# Varying an Antibody Against a Ferredoxin-Type Protein

The target is a 2Fe-2S ferredoxin-type domain-containing protein from Hymenobacteraceae, possibly a single domain of it. Its site consists almost entirely of loops, and the binder is an antibody Fv.

Target sequence: MPNLVVQNLANRVVKVAQGQTLLKALQADYIDWMHACGAKGRCTTCRLVVVEGLQHFGPLTESEEKCRAKGRLNDNERLACQCTLTGGDAIGLVPEQTKLPHLTYTD

Starting design: VH: QVQLVQSGAEVKKPGASVKVSCKASGYTFTGYGIHWVRQAPGQGLEWMGYIFPKNGVTKYNEKFKGKATMTSDTSASTAYMELSSLRSDDTAVYYCARQIPTQRKLDYWGQGTTVTVSS VL: DIVMTQSPSTLSASVGDRVTITCKASQSIMELVAWYQQKPGKAPKLLISDADSLESGVPSRFSGSGSGTEFTLTISSLQPDDFATYFCQQKDLYPFTFGQGTKLEIK

The two are predicted to dock like this:
């Protein structure tokens, strides 16, 4: 079962089940994560900046491809509500623009 | 049943201050944000800022910095907004609204507090 | 700040009519728009979030659509209870901003 490390949340380690989206894994560990469009993949507020292990993610979804085509999702970013880990561990961080005011970040 | 009950109408003179309260019930107060929105007579809605009661973090619309001060009392499940140095153009209805934190959604609103500043 | 521009400012219609209210954002906000109904002397009531998601208890005659910069609220068959002022609001960036409102009046 791969691990996601959220670097700027004090290196919090989250276990990601096979086929589970990162957002569902974060929620299962009671980690609040922005998803302003309600996890529909129609906004990028749930994006994760991938620091390490980008090759371990499952394929881009159609929603993620559309966001990239519009210039709203960078090559090193994945939508937590859409993406999975299939090939191993990853390290990511919460973007500045989507930080939640009630959480403490370590960067 | 989620409910936000605001303090009653206020009539003030220019230069005075007013503190509006917003008492929450029916949910865990520290789990949500409280936003303040004003509506001048015959006008649209204008976002003033928020407070997150869990840690006291605030964000203000730049227009209202120095005018508005947002606080909360978690033991009373109550948010407050103080307006200082009142002018006649501060006459408005002031609303509090609850934010679902992960969706920026203002799902429940208080009934509004009318503040009248008469010169 | 993101400017939200509604049209029309006033709309006269009869019970049973189909009406459409338009809201335009000064920059792309993806689908991060909400619609509110406000009756005289009352607080705004949230009708639709995320461009097209109906809030619980809102009649199905209300619908929303749009993406990017242009959004619509549609009432498919006007009822007497629907005569009110309607506001759009963007929730992409702070400060949150509202359209100026559309007053829906009995013809």
């Amino acid at each position: 079962m791969p691990n996601l490390v959220v670097q700027n949340l004090a290196n919090r380690v989250v276990k990601v089940a096979q086929g589970q989206t990162l957002l569902k894994a974060l929620q299962a560990d009671y980690i609040d994560w922005m998803h302003a469009c309600g996890a529909k993949g129609r906004c990028t507020t749930c994006r994760l900046v991938v620091v390490e292990g980008l090759q371990h993610f499952g394929p881009l979804t159609e929603s993620e491809e559309k966001c990239r085509a519009k210039g709203r999702l960078n090559d090193n970013e994945r939508l937590a509500c859409q993406c999975t880990l299939t090939g191993g561990d990853a390290i990511g961080l919460v973007p500045e623009q989507t930080k939640l005011p009630h959480l403490t970040y370590t960067d | 049943q989620v409910q936000l009950v605001q303090s009653g109408a206020e009539v003030k003179k220019p230069g005075a201050s007013v503190k509006v309260s917003c008492k929450a019930s029916g949910y865990t107060f520290t789990g949500y944000g409280i936003h303040w929105v004003r509506q001048a007579p015959g006008q649209g809605l204008e976002w003033m800022g928020y407070i997150f009661p869990k840690n006291g973090v605030t964000k203000y619309n730049e227009k209202f910095k120095g005018k508005a001060t947002m606080t909360s009392d978690t033991s009373a499940s109550t948010a407050y907004m103080e307006l200082s140095s009142l002018r006649s153009d501060d006459t408005a209805v002031y609303y509090c609204a609850r934010q679902i934190p992960t969706q920026r959604k203002l799902d429940y609103w208080g009934q509004g507090t009318t503040v009248t500043v008469s010169s | 700040d993101i400017v939200m521009t509604q049209s029309p400012s006033t709309l006269s219609a009869s019970v049973g009519d189909r009406v459409t209210i338009t809201c335009k954002a000064s920059q792309s906000i993806m689908e991060l728009v909400a619609w509110y109904q406000q009756k005289p002397g009352k607080a705004p009531k949230l009708l639709i979030s995320d461009a097209d998601s109906l809030e619980s208890g809102v009649p199905s005659r209300f619908s929303g659509s749009g993406s990017g910069t242009e959004f619509t609220l549609t009432i498919s068959s006007l009822q007497p209870d629907d005569f009110a002022t309607y506001f759009c609001q963007q929730k992409d960036l702070y400060p949150f901003t509202f359209g100026q409102g559309t007053k829906l009046e009995i013809k």

Heavy- and light-chain residues carry the prefixes H: and L:, target residues carry none, and each chain is numbered sequentially. All structures and binding outcomes here are predicted, not measured.

In the starting model, the heavy chain meets Asp32 through His35, along with Gln97, Pro101 and His102. The light chain covers Ala36, Cys37 and Cys43, and the basic residues Lys40, Arg42 and Arg72. Each step is compared with the parent, the best design so far, and substitutions carry forward only where stated.

## 1. H:T102F

H:Thr102, in CDR-H3, rests against Asp32, Trp33 and His35, sharing a backbone hydrogen bond with His35. Phenylalanine is predicted to destabilize the complex. No reliable structure emerges, but the ring may be too bulky for the space threonine occupies.

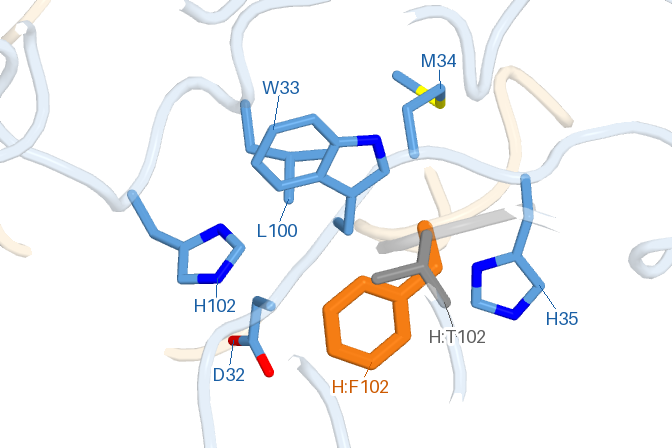
H:T102F, with the old side chain gray, the new one orange, and target residues including Asp32, Trp33 and His35 blue. Here and below, any dashes link polar atoms that lie close in one sampled model; the description keeps to bonds found in a majority of the models.

## 2. H:R104K

H:Arg104, also in CDR-H3, lies against Met34 and hydrogen-bonds to the Gln97 backbone. With lysine, computed binding is essentially unchanged. The Met34 contact survives while the hydrogen bond disappears, suggesting that a long, basic side chain can manage without it.

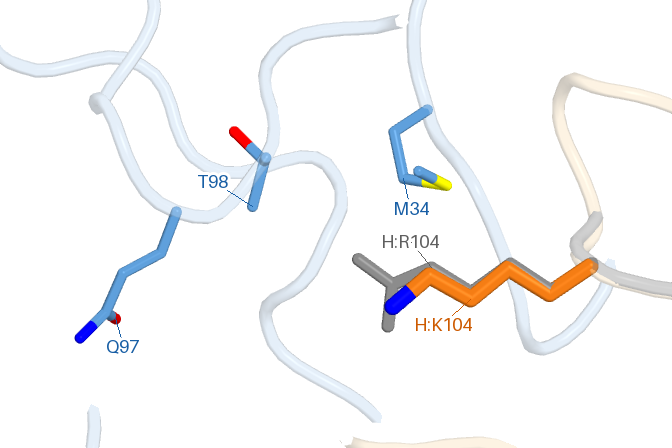
H:R104K beside Met34, Gln97 and Thr98.

## 3. H:F52Y and L:S53D

H:Phe52 in CDR-H2 touches Pro101 and His102, while L:Ser53 in CDR-L2 hydrogen-bonds to Lys40. The pair comes out level with the parent in the prediction. Tyrosine keeps the ring's contacts, and aspartate forms a salt bridge with Lys40. Either both changes matter little or their effects cancel.

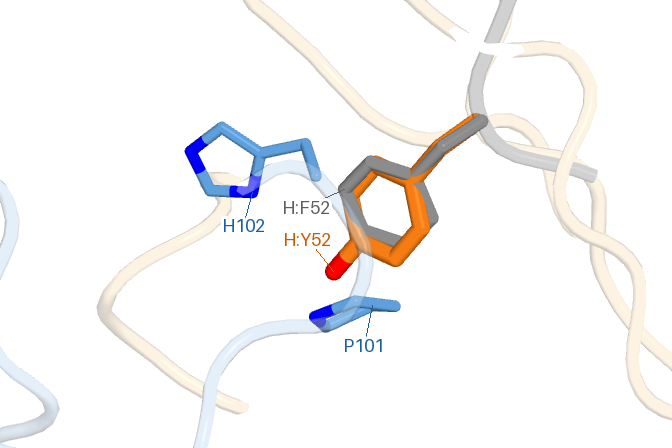
H:F52Y with Pro101 and His102.

## 4. H:F52H and L:M30D

H:Phe52 sits on Pro101 and His102, and L:Met30 in CDR-L1 touches Cys43 and Arg72. Predicted affinity increases, and this variant becomes the parent.

Both new residues retain those contacts. Aspartate adds a salt bridge with Arg72, and nearby H:Lys54 now reaches His102. Charge pairing and a more compact ring could each help, though this step cannot separate them.

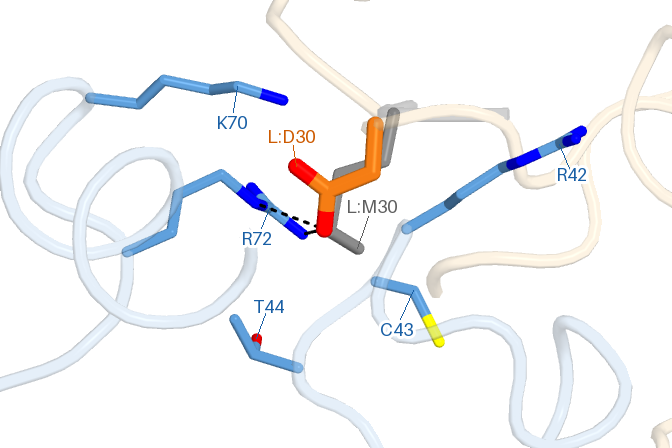
L:M30D among Arg42, Cys43, Thr44, Lys70 and Arg72.

## 5. H:T102F

In the new parent, H:Thr102 still contacts Asp32, Trp33 and His35 and keeps its backbone hydrogen bond. Computed binding goes down sharply with phenylalanine. The model is too uncertain to show contacts, but crowding against this loop remains a plausible cause.

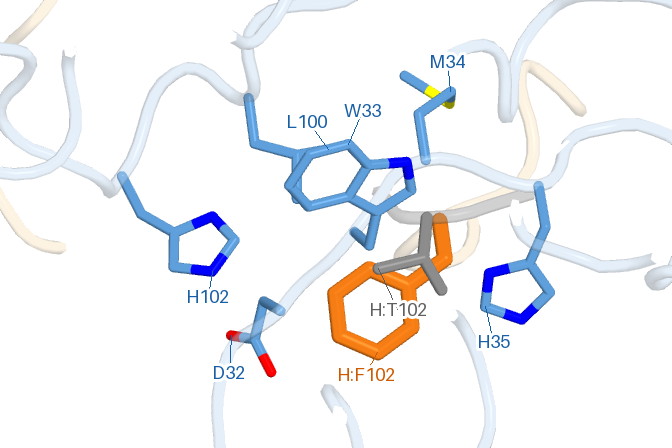
H:T102F near Asp32 through His35, Leu100 and His102.

## 6. L:S28Y

L:Ser28 in CDR-L1 hydrogen-bonds to Arg72 through its own backbone. Tyrosine leaves predicted affinity about where it was. It preserves that bond, leans on Lys70 and Arg72, and hydrogen-bonds to Lys70, while L:Asp52 gains a salt bridge with Lys40. The added contacts may only repay the cost of displacing water from these charged groups.

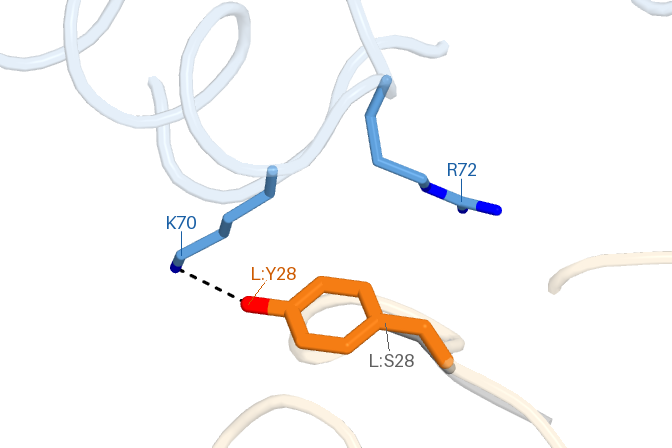
L:S28Y alongside Lys70 and Arg72.

## 7. H:T102V

Valine replaces H:Thr102 against Asp32, Trp33 and His35, exchanging a hydroxyl for a methyl group. The substitution is computed to be neutral. Valine keeps these contacts and the backbone bond, and also reaches Leu100. Elsewhere, H:Gln103 leaves His35 and L:Asp52 pairs with Lys40. A small, branched shape seems to matter more here than the hydroxyl.

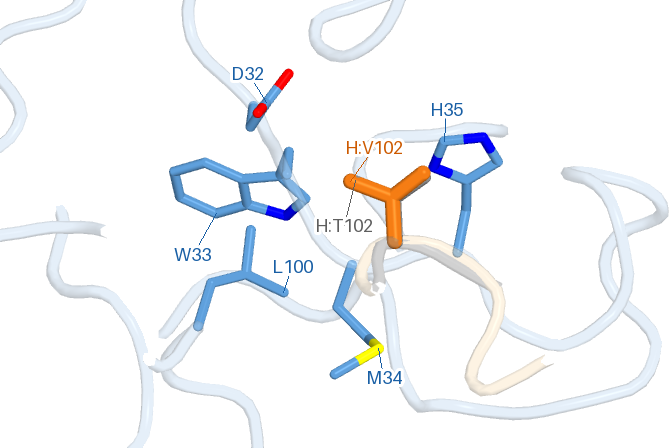
H:T102V with Asp32 through His35 and Leu100.

## 8. H:P101I and H:R104Y

Within CDR-H3, H:Pro101 touches His102, and H:Arg104 engages Met34 and the Gln97 backbone. This variant comes out behind in the prediction. Isoleucine contacts both Leu100 and His102, while tyrosine keeps Met34 but lacks the Gln97 bond. Lysine also lacked that bond without penalty, so lost charge or an awkward fit of either new residue is a likelier explanation.

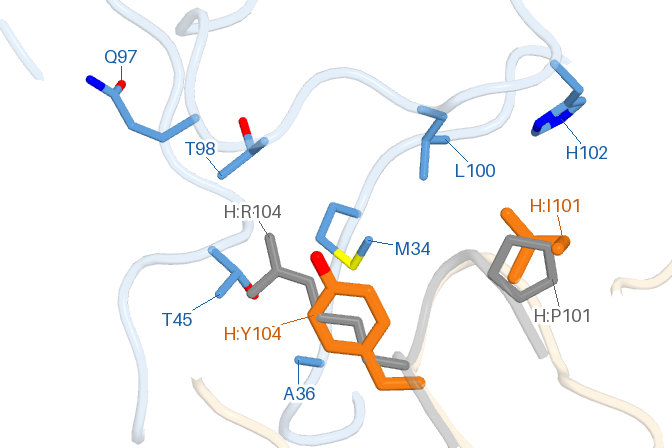
H:P101I and H:R104Y amid Met34, Gln97, Leu100 and His102.

## 9. H:R104I and L:D52Y

H:Arg104 contacts Met34 and Gln97, and L:Asp52 in CDR-L2 forms a salt bridge with Arg42. Together, the substitutions are computed to be unfavorable. Isoleucine retains only Met34, and tyrosine merely grazes Arg42. H:Pro101 also loses His102, while H:Gln103 gains Ala36. Removing either charge could be responsible.

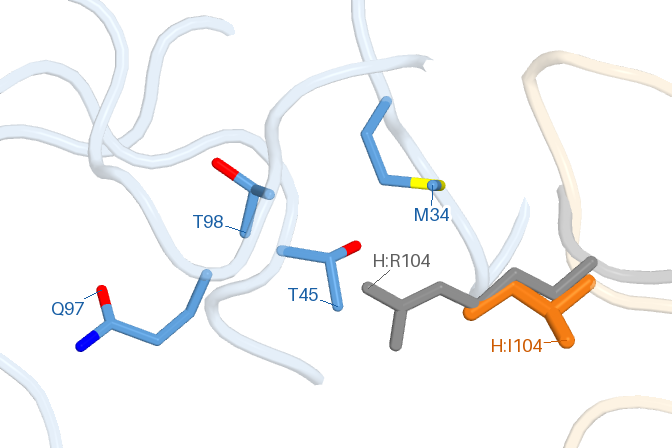
H:R104I near Met34, Thr45, Gln97 and Thr98.

## 10. L:E31V

L:Glu31 in CDR-L1 lies along Arg42 and forms a salt bridge with it. Valine is predicted to stabilize the complex and carries forward.

It still touches Arg42, but the salt bridge is gone, as is the backbone bond from L:Ser28 to Arg72. The contacts do not explain the gain. Perhaps, with L:Asp52 already pairing with Arg42, another carboxylate costs more to desolvate than it returns.

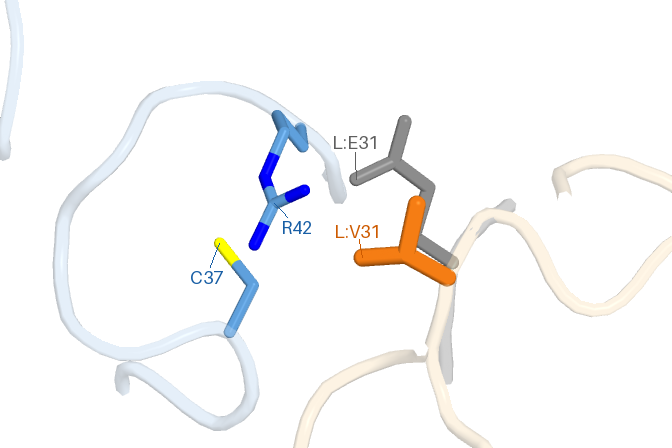
L:E31V beside Cys37 and Arg42.

## 11. H:H52Q and L:V31L

H:His52 rests on Pro101 and His102, and L:Val31 on Arg42. Predicted affinity decreases steeply. Neither new side chain can be placed reliably, so the cause is uncertain. Glutamine lacks histidine's flat ring, and leucine may fit less well than the shorter valine.

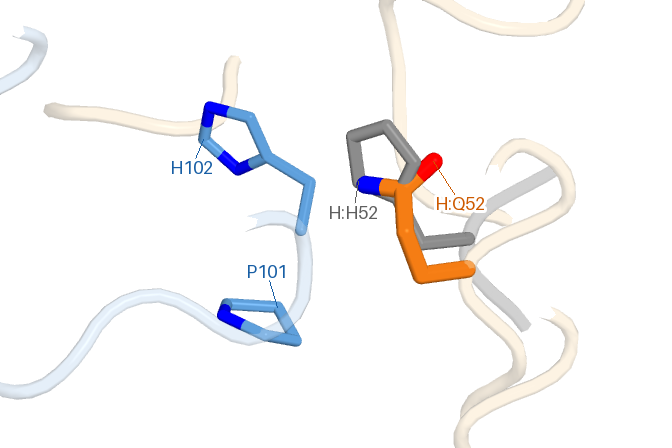
H:H52Q next to Pro101 and His102.

## 12. H:N55L and L:D30I

H:Asn55 in CDR-H2 hydrogen-bonds to the Pro101 backbone, while L:Asp30 touches Cys43 and pairs with Arg72. Computed binding goes down.

Leucine trades the hydrogen bond for contact with His102, and isoleucine touches Cys43 and Arg72 without a salt bridge. H:Val57 gains Pro101, but H:Arg104 loses its Gln97 bond. The extra packing apparently cannot replace the lost polar interactions, though neither substitution is isolated.

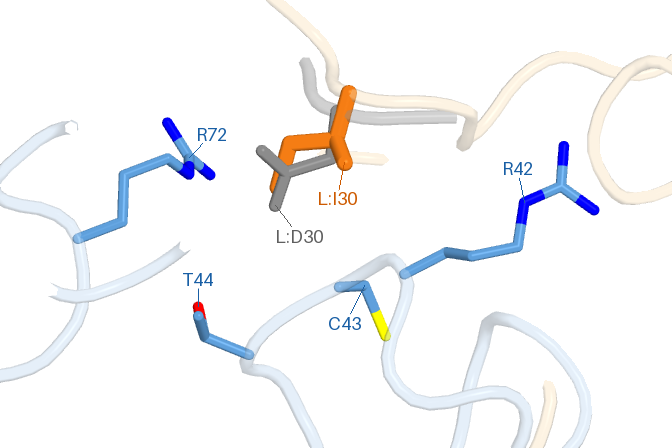
L:D30I with Arg42, Cys43, Thr44 and Arg72.

## 13. H:H52Y

Tyrosine takes the place of H:His52 against Pro101 and His102. The variant comes out behind in the prediction. The ring keeps both contacts and L:Ser28 regains its backbone bond to Arg72, but H:Lys54 loses His102. A larger ring may keep this part of CDR-H2 from settling against the target.

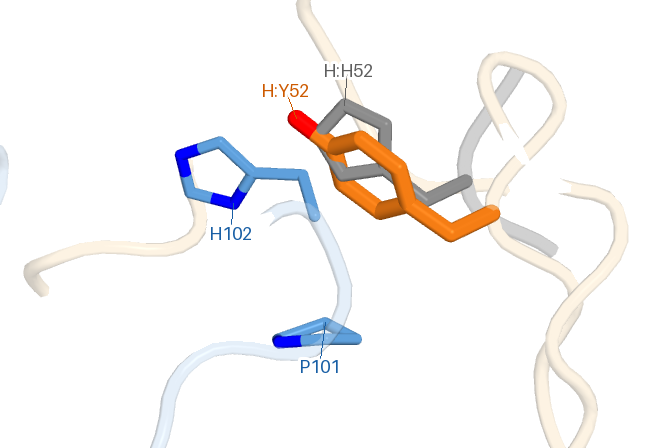
H:H52Y alongside Pro101 and His102.

## 14. H:V57W and H:T102F

H:Val57 in CDR-H2 only brushes Pro101, while H:Thr102 contacts Asp32, Trp33, His35 and, in this parent, Leu100. The combination is computed to be strongly unfavorable.

Tryptophan settles on Pro101, and phenylalanine loses Trp33 but adds a backbone bond to Ala36. Despite some gains elsewhere, H:Pro101 leaves His102, H:Gln103 leaves His35, and L:Asp50 loses its bond to Arg42. This rearrangement fits the crowding inferred for phenylalanine alone, although tryptophan may contribute.

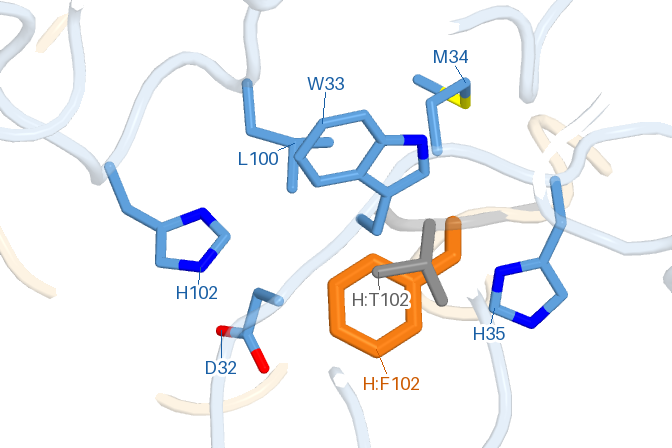
H:T102F among Asp32 through His35, Leu100 and His102.

## 15. H:P101V

H:Pro101 touches only His102. With valine, computed binding goes up, and the variant becomes the parent. H:Val101 contacts both His102 and the target's Pro101. Its branched side chain probably fits this surface better, and removing proline may relax the loop. Isoleucine in step 8 came with another substitution, so its own effect is unknown.

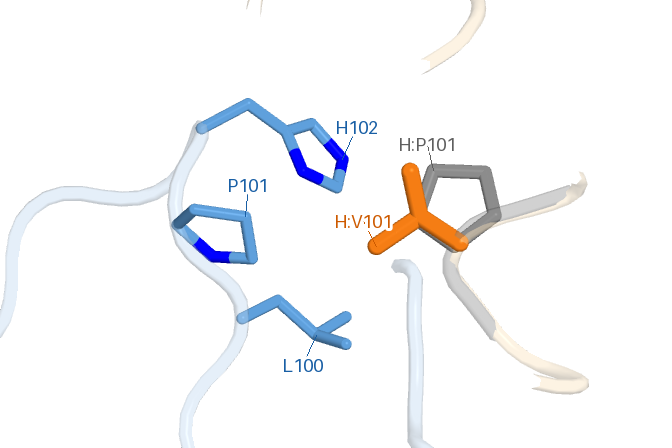
H:P101V beside the target's Leu100, Pro101 and His102.

## 16. H:H52F

H:His52, against Pro101 and His102, returns to the starting phenylalanine. This is predicted to destabilize the complex greatly. The ring retains both contacts, but H:Lys54 and H:Val101 each lose His102. As with tyrosine, the larger ring seems to hinder its neighbours, and histidine's polarity may matter too.

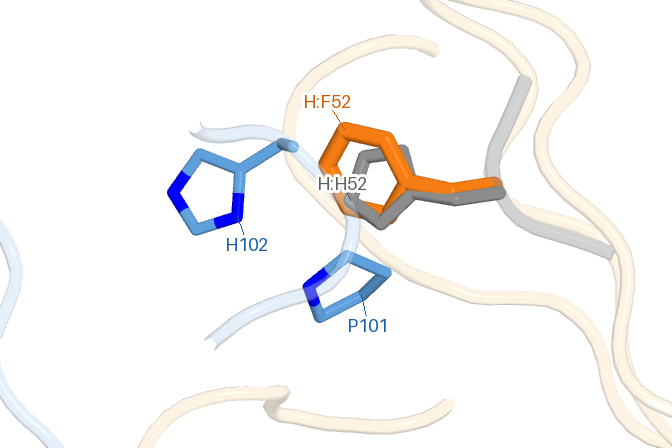
H:H52F with Pro101 and His102.

## 17. L:D30Y

L:Asp30 contacts Cys43 and forms its salt bridge with Arg72. Predicted affinity decreases with tyrosine. The ring touches both residues and L:Ser28 gains a hydrogen bond to Arg72, but the salt bridge is lost. Methionine and isoleucine make the same packing contacts, which points to charge as aspartate's advantage.

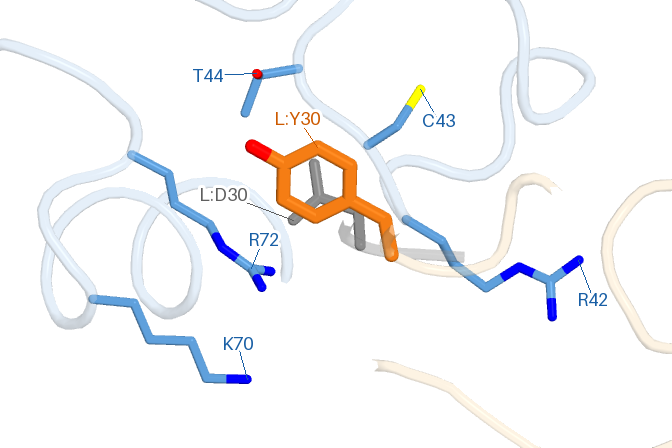
L:D30Y near Arg42, Cys43, Thr44, Lys70 and Arg72.

## 18. H:N55H

H:Asn55 hydrogen-bonds to the backbone of Pro101. With histidine, computed binding holds steady, and the parent stays. Histidine instead bonds to the His102 backbone and rests against that residue, while H:Val57 gains Pro101. One hydrogen bond appears to stand in for the other.

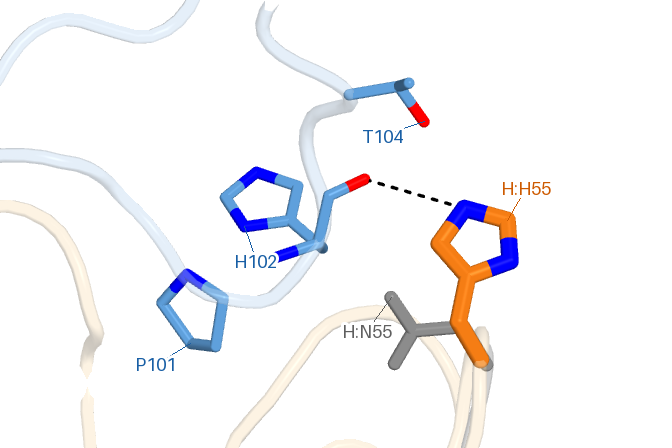
H:N55H beside the target's Pro101, His102 and Thr104.

## The resulting design

The best design carries H:F52H, H:P101V, L:M30D and L:E31V. It comes out far ahead of the start in the prediction, and its interface is modelled with confidence.

Final design: VH: QVQLVQSGAEVKKPGASVKVSCKASGYTFTGYGIHWVRQAPGQGLEWMGYIHPKNGVTKYNEKFKGKATMTSDTSASTAYMELSSLRSDDTAVYYCARQIVTQRKLDYWGQGTTVTVSS VL: DIVMTQSPSTLSASVGDRVTITCKASQSIDVLVAWYQQKPGKAPKLLISDADSLESGVPSRFSGSGSGTEFTLTISSLQPDDFATYFCQQKDLYPFTFGQGTKLEIK

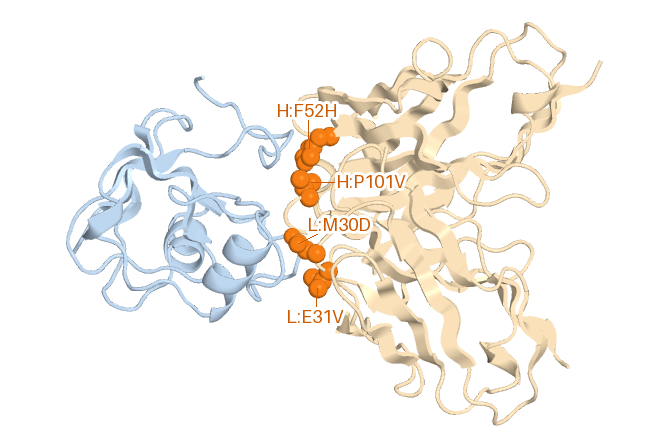
The whole final complex, with the target pale blue, the binder pale orange, and side chains that differ from the start as orange spheres.

## What this target wants from a binder

Around Pro101 and His102, the predictions favor compact side chains that share the surface: histidine at H:52 and valine at H:101, accompanied by H:Tyr50 and H:Lys54. At H:55, either asparagine or histidine can hydrogen-bond to the target's backbone.

Along Asp32 through His35, they favor a small, branched residue at H:102, threonine or valine, with its backbone bonded to His35. Arginine or lysine suits H:104 against Met34, although uncharged alternatives appear only in paired substitutions.

On the basic patch, the predicted value of charge depends on position. Aspartate is favored at L:30, where it joins L:Asp92 in pairing with Arg72. Valine is preferred over glutamate at L:31, leaving L:Asp52 to pair with Arg42. L:Leu32 covers Ala36, Cys37 and Cys43, but is never varied.

The predictions argue against phenylalanine at H:102, six-membered rings at H:52, and giving up the charge at L:30. Overall, they favor close fit and well-placed charge over added bulk.